The binder covers a surface of the PadR N-terminal domain-containing transcription regulator from Cytophagales. A target helix presents I43, H47, T48 and Y51, while Y25, Y27 and the basic residues R70, R73, K75 and R76 complete the site. The binder is a helical miniprotein of 68 residues. All structures and binding effects here are predicted by computation rather than measured.

Target sequence: MPQETISTQEEIVLLSVGSLEPEAYAYGIQKEIKLQANLNWSIGTIHTILYRLDKKGLVKSEMGGSSEKRGGRSKRLYSLTAKGFRSVETIQETRQAMWSKLVTNRPSF

Starting binder: MTEKERLDRMAYLAFVLRGHLEEFDYYGEEYAGDPANREDYNSYLSEFQRLSGLTTEAEVIQWLKENQ

Co-folded model of the target and the binder:
């Protein structure tokens, strides 16, 4: 793996944020990670990772997403910054290139 | 612990505590009824109180609102 600035946990959260926009909120991120990756991370873990991503400038957030069911309350919505998107894009490109070489060299079975 | 380390840890705890408080506010009993959420919150709150010198949850909540 190339030496990128993000961990596997951070990558998973970035991907979840991006795939859930414009409705990426912490509880939704937790559910998406369980659904797509079968990982049972606590909401505290989600917030810890979001803190580190925010400090790295890879995500941003704003209050939004009012709901009639919740009495018009807002929830915090997360989104990728351009830097956040490029970080996961670079990882995906690197993995695809290496995977292609692996498949090309695979013996016939 | 250095003053920088204390302030950095407090910034981390504040971020996570705000996250929990926003979930409590939005989801109410749905979120608050899960003991794991309450236990996590109480752990972060207790550490923040020790580092900040604030002695009550209400003081911490007010501090979090004023320092964002």

Each round is compared with the reference, the best design so far, beginning with this starting binder.

## Round 1: G19Y

Put simply, G19Y is predicted to make the binder stick less tightly. Binder G19, in helix 1, grazes target H47, and the tyrosine variant has no reliable bound arrangement. There may be too little room for a ring.

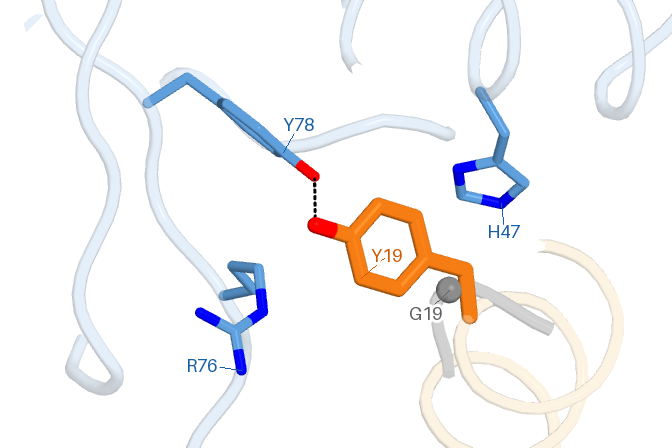
G19Y near target H47, R76 and Y78, with the old side chain gray, the new one orange and target residues blue. The close-ups each come from a single predicted structure, whose polar contacts are dashed; the discussion ignores those that don't recur across predictions.

## Round 2: H20I

With H20I, predicted binding goes up sharply. The helix 1 histidine only skims target I43, G44 and H47, whereas isoleucine settles against I43, plausibly a better hydrophobic match. Binder E23 also gains contact with target I43 and a hydrogen bond to H47, although binder E22 loses packing against target R76 and binder D25 its salt bridge to target R73. H20I is carried forward.

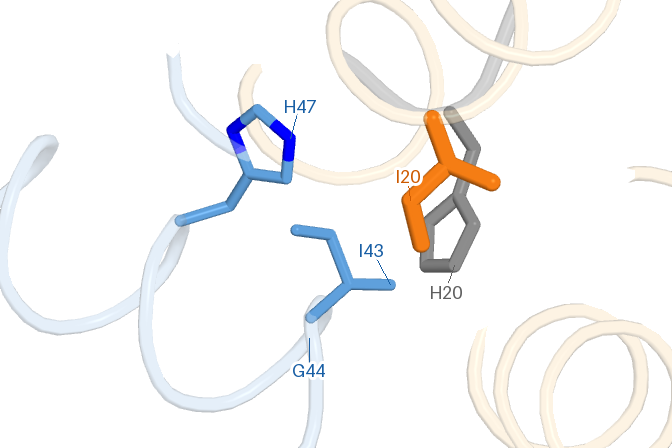
H20I beside target I43, G44 and H47.

## Round 3: V16I/G19V

Once V16I/G19V is made, the binder is expected to grip far more loosely than the reference. Both enlarged side chains press against target H47, while binder I20 and E23 leave target I43 and binder F15 leaves target L50. Extra bulk may displace helix 1.

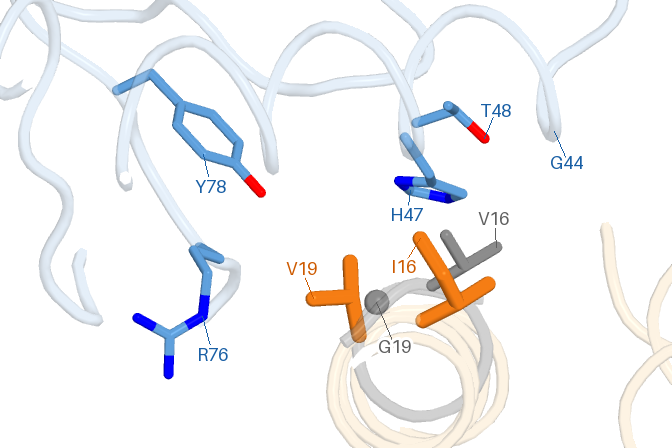
V16I/G19V with target G44, H47, T48, R76 and Y78.

## Round 4: D8H/D25I

In this binder, D8H/D25I reduces predicted binding. Binder position 8 stays at the fringe of target Y51. Binder I25 makes a backbone hydrogen bond to target R73, and binder E23 loses packing against target H47. Removing an acid near the basic loop may contribute.

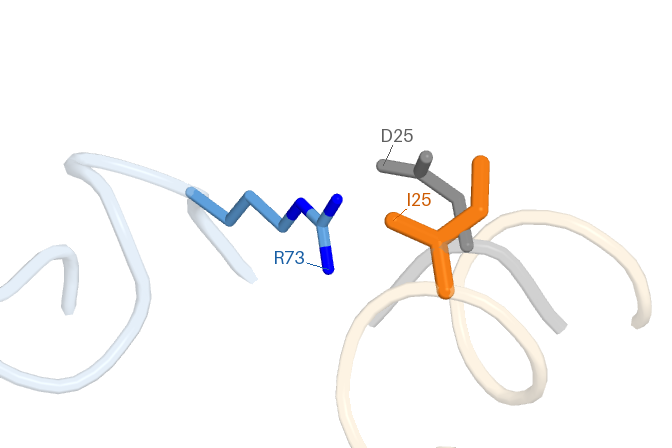
D25I beside target R73.

## Round 5: E22Q/E23T

Variant E22Q/E23T has lower computed affinity than the reference. Binder position 22 trades a salt bridge with target R76 for contact with M63. The shorter binder T23 loses the hydrogen bond to target H47 and the packing against I43. Either substitution could be responsible.

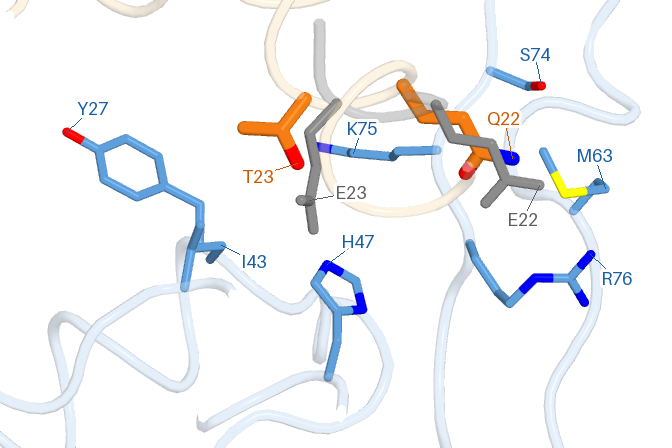
E22Q/E23T among target Y27, I43, H47, M63 and R76.

## Round 6: F15R/D40E

Put simply, F15R/D40E makes the modelled binder stick much less tightly. In the reference, binder F15 lies against target L50 and Y51, and binder D40, in helix 3, hydrogen-bonds to target S42 and the G44 backbone. The variant cannot be placed confidently, so its contacts are unknown.

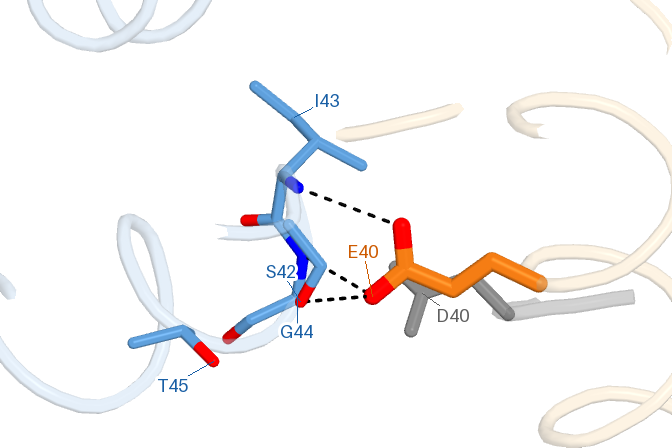
D40E with target S42, I43, G44 and T45.

## Round 7: Y12F

With Y12F, predicted binding falls steeply. The ring, on helix 1, still meets target T48 and Y51, but the hydrogen bond to T48 goes with the hydroxyl. Binder I20 loses target I43, while binder E23 gains a bond to the target Y27 backbone. A wholly nonpolar side chain may suit this spot poorly.

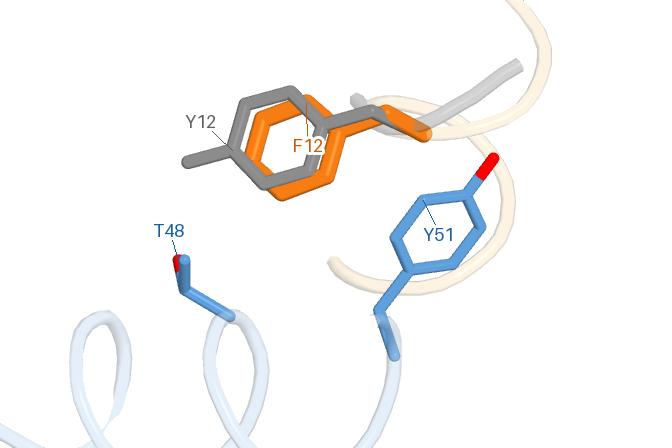
Y12F against target T48 and Y51.

## Round 8: V16L/Y26S

Once V16L/Y26S is made, the predicted grip is far looser. Beforehand, binder V16 rests on target H47 and binder Y26 lies along target R70, R73, S74 and K75. No dependable complex emerges afterward, so crowding by leucine and loss of the ring remain only possible explanations.

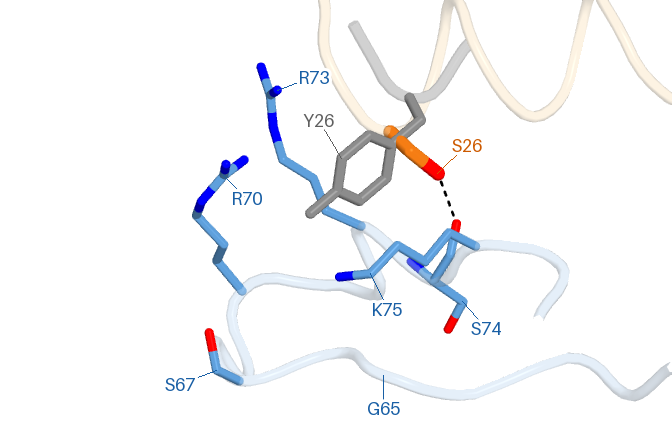
Y26S near target R70, R73, S74 and K75.

## Round 9: A11R

In this binder, A11R does not appreciably alter predicted binding. Alanine and arginine alike only brush target Y51 from helix 1, so the longer side chain appears to add nothing. The reference keeps alanine.

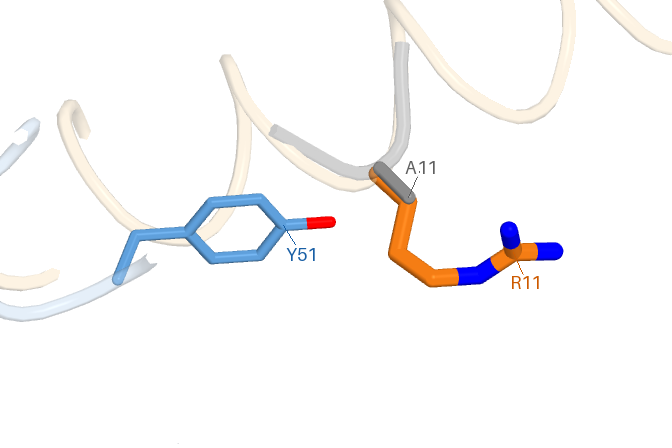
A11R beside target Y51.

## Round 10: E22L/E23Q

Variant E22L/E23Q has much lower computed affinity than the reference. Leucine cannot reproduce the salt bridge from binder E22 to target R76, and glutamine removes the charge beside target H47. Losing both acids may matter, but the bound position is too uncertain to tell.

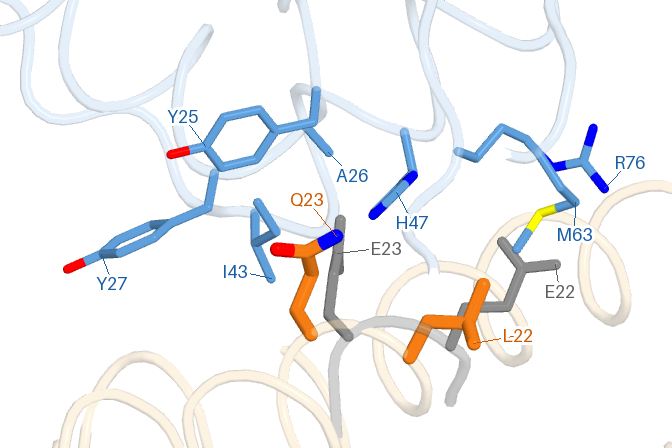
E22L/E23Q among target Y27, I43, H47, M63 and R76.

## Round 11: A11E/E23D

Put simply, A11E/E23D is predicted to make the binder stick more tightly. Unlike alanine, binder E11 leans on target Y51 and forms a salt bridge with K55. Binder D23 keeps the hydrogen bond to target H47 but gives up glutamate's packing. The new charge pair is a plausible source of the gain, though neither substitution is tested alone. Both join the reference.

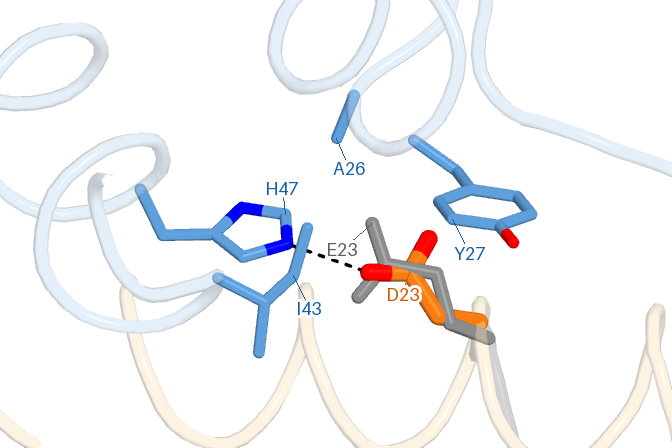
E23D with target A26, Y27, I43 and H47.

## Round 12: E22K

With E22K, predicted binding drops sharply. Lysine preserves contact with target M63 but loses the salt bridge to R76. A positive charge near that arginine probably replaces attraction with repulsion.

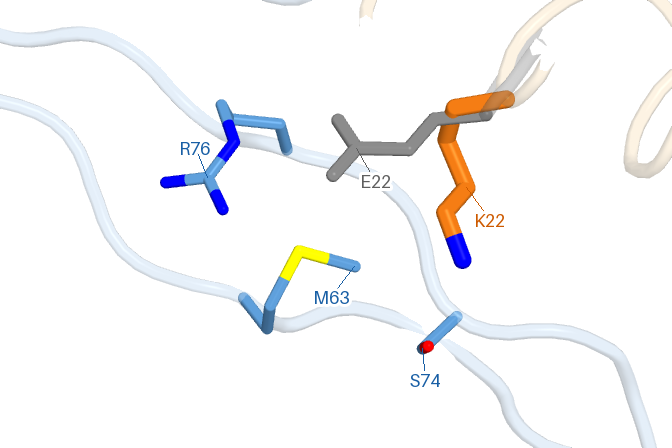
E22K near target M63, S74 and R76.

## Round 13: E11Y/Y26E

Once E11Y/Y26E is made, the binder is expected to hold on far more loosely. Binder Y11 loses the salt bridge to target K55 and scarcely reaches Y51. Binder E26 retains target K75 but lets go of R73 and S74. A new backbone hydrogen bond from binder G19 to target H47 apparently cannot compensate.

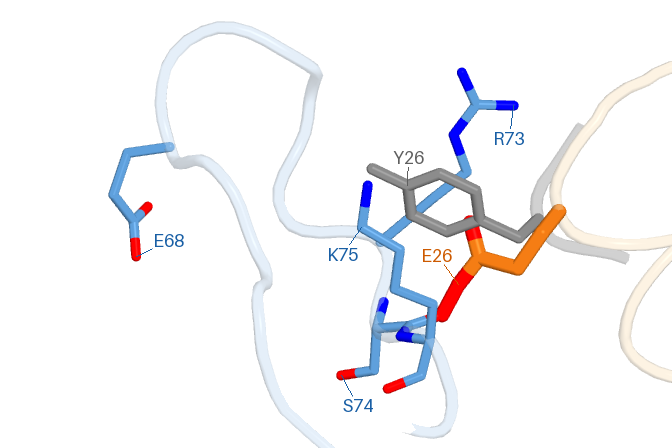
Y26E with target E68, R73, S74 and K75.

## Round 14: F15R/D40E

In the current reference, F15R/D40E greatly reduces predicted binding. Binder R15 keeps target Y51 and forms a salt bridge with D54, but abandons L50. Binder E40 adds a hydrogen bond to the target I43 backbone, while binder Y44 loses its bond to target G44. New polar contacts may not repay lost hydrophobic packing.

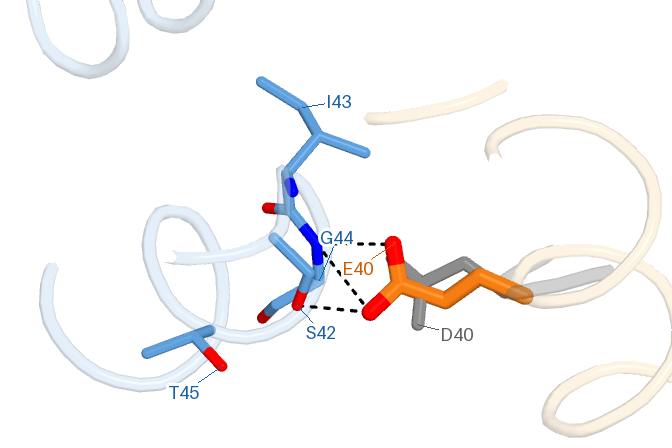
D40E beside target S42, I43, G44 and T45.

## Round 15: Y12Q/Y27N

Variant Y12Q/Y27N has higher computed affinity than the reference. Binder Q12 keeps target Y51 but loses T48. Binder N27 keeps target Y27, leaves target Y25 and gains a backbone hydrogen bond to target R70.

Neighbors adjust too: binder E11 hydrogen-bonds to target Y51, and binder V16 and Y26 pick up target T48 and Y25, respectively. The smaller polar side chains may let helix 1 seat better. Both are carried forward.

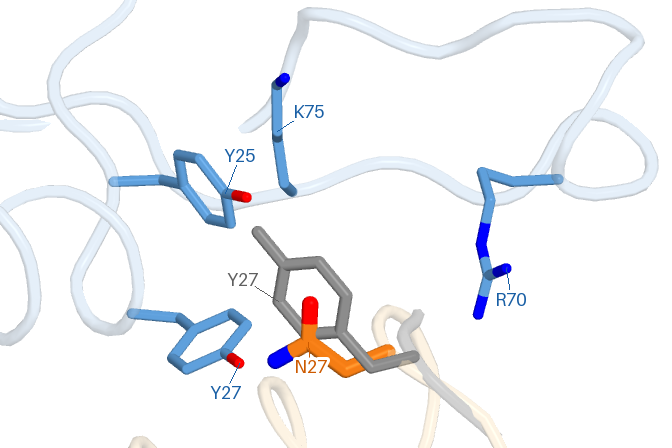
Y27N among target Y25, Y27, R70 and K75.

## Round 16: G19L

Put simply, G19L makes the modelled binder stick far less tightly. Leucine reaches target H47 and R76, and helix 3 gains contacts, but binder E11 loses target Y51 and binder F15 loses target L50. As with tyrosine and valine, bulk here probably keeps helix 1 from sitting close.

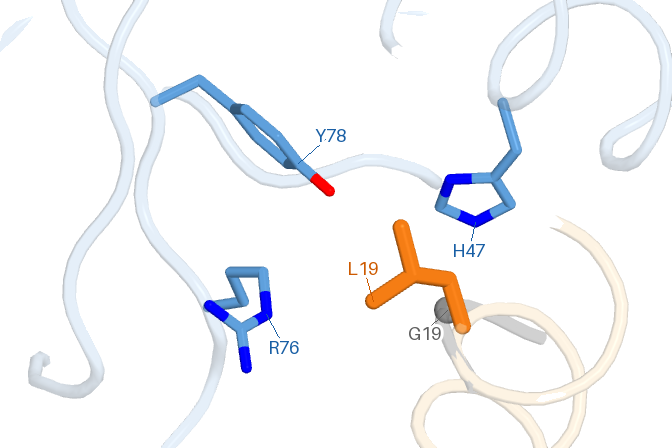
G19L near target H47, R76 and Y78.

## Round 17: I20V

With I20V, predicted binding essentially stays put. Valine maintains contact with target I43 and also meets H47, suggesting that either branched hydrophobic residue serves. The reference retains isoleucine.

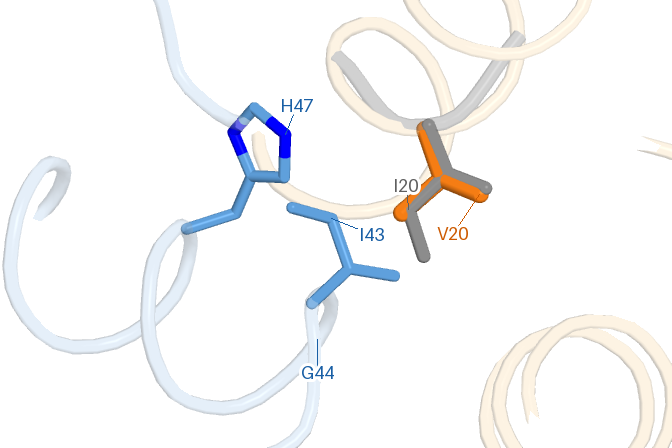
I20V beside target I43, G44 and H47.

## Round 18: Q12E/F24Y

Once Q12E/F24Y is made, the expected grip is looser. Binder E12 forms a salt bridge with target R52, but binder R9 now lies near that same positive charge, and binder F15 loses target D54. These costs may outweigh the bridge. Neither ring at binder position 24 makes lasting contact with the target.

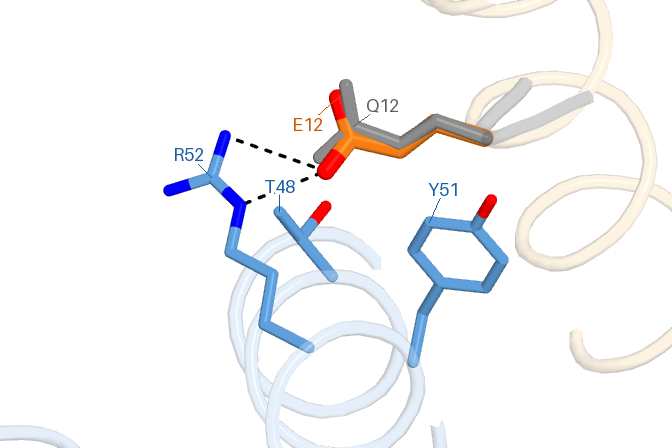
Q12E with target T48, Y51 and R52.

## Round 19: Y26G/D40Q

In this binder, Y26G/D40Q leaves predicted binding about the same. Binder position 26 exchanges broad packing for a backbone hydrogen bond to target K75. Binder Q40 keeps aspartate's hydrogen bonds and nestles against target S42 and I43. Binder E22 gains packing against target R76 and binder E30 engages target Y27, while binder Y44 loses its bond to target G44. Gains and losses may cancel, and the reference stands.

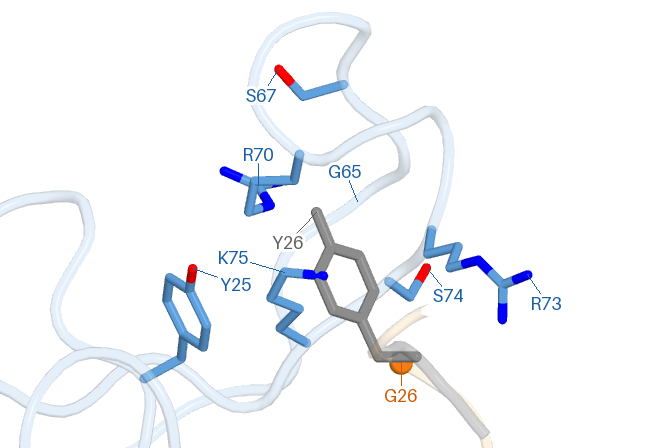
Y26G near target Y25, R70, R73, S74 and K75.

## What the target wants

The best design carries A11E/Y12Q/H20I/E23D/Y27N and is predicted to bind far better than the start, with a confidently modelled interface.

Final binder: MTEKERLDRMEQLAFVLRGILEDFDYNGEEYAGDPANREDYNSYLSEFQRLSGLTTEAEVIQWLKENQ

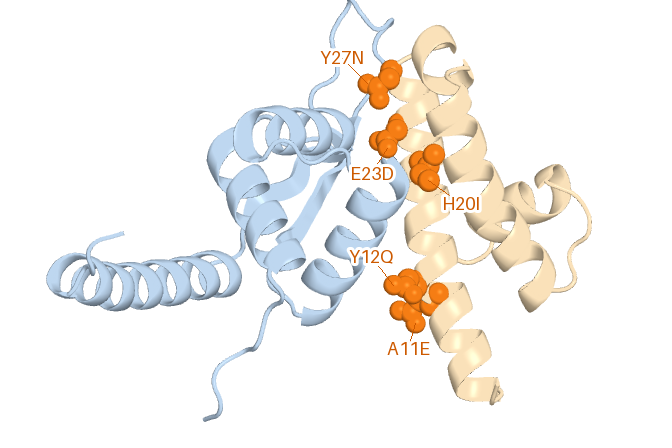
The final complex, with the target pale blue, the binder pale orange and side chains that differ from the start as orange spheres.

The predictions favor a binder whose first helix fits closely against the target. Around target Y51, they favor binder E11 reaching target K55, a neutral polar residue at binder position 12, and binder F15 against target L50. Near target H47 and I43, they favor valine at binder position 16, glycine at 19, isoleucine or valine at 20, and a hydrogen-bonding acid at 23.

Toward the basic patch, they favor binder E22 paired with target R76, and binder N27 when accompanied by Q12. Binder Y26 covers the target loop and binder D40 holds target S42 and G44, although glycine and glutamine together do about as well.

The predictions argue against bulk at binder position 19, a positive charge at 22 and phenylalanine at 12, as well as the pair F15R/D40E. An added contact appears worthwhile only when it outweighs what it disturbs nearby.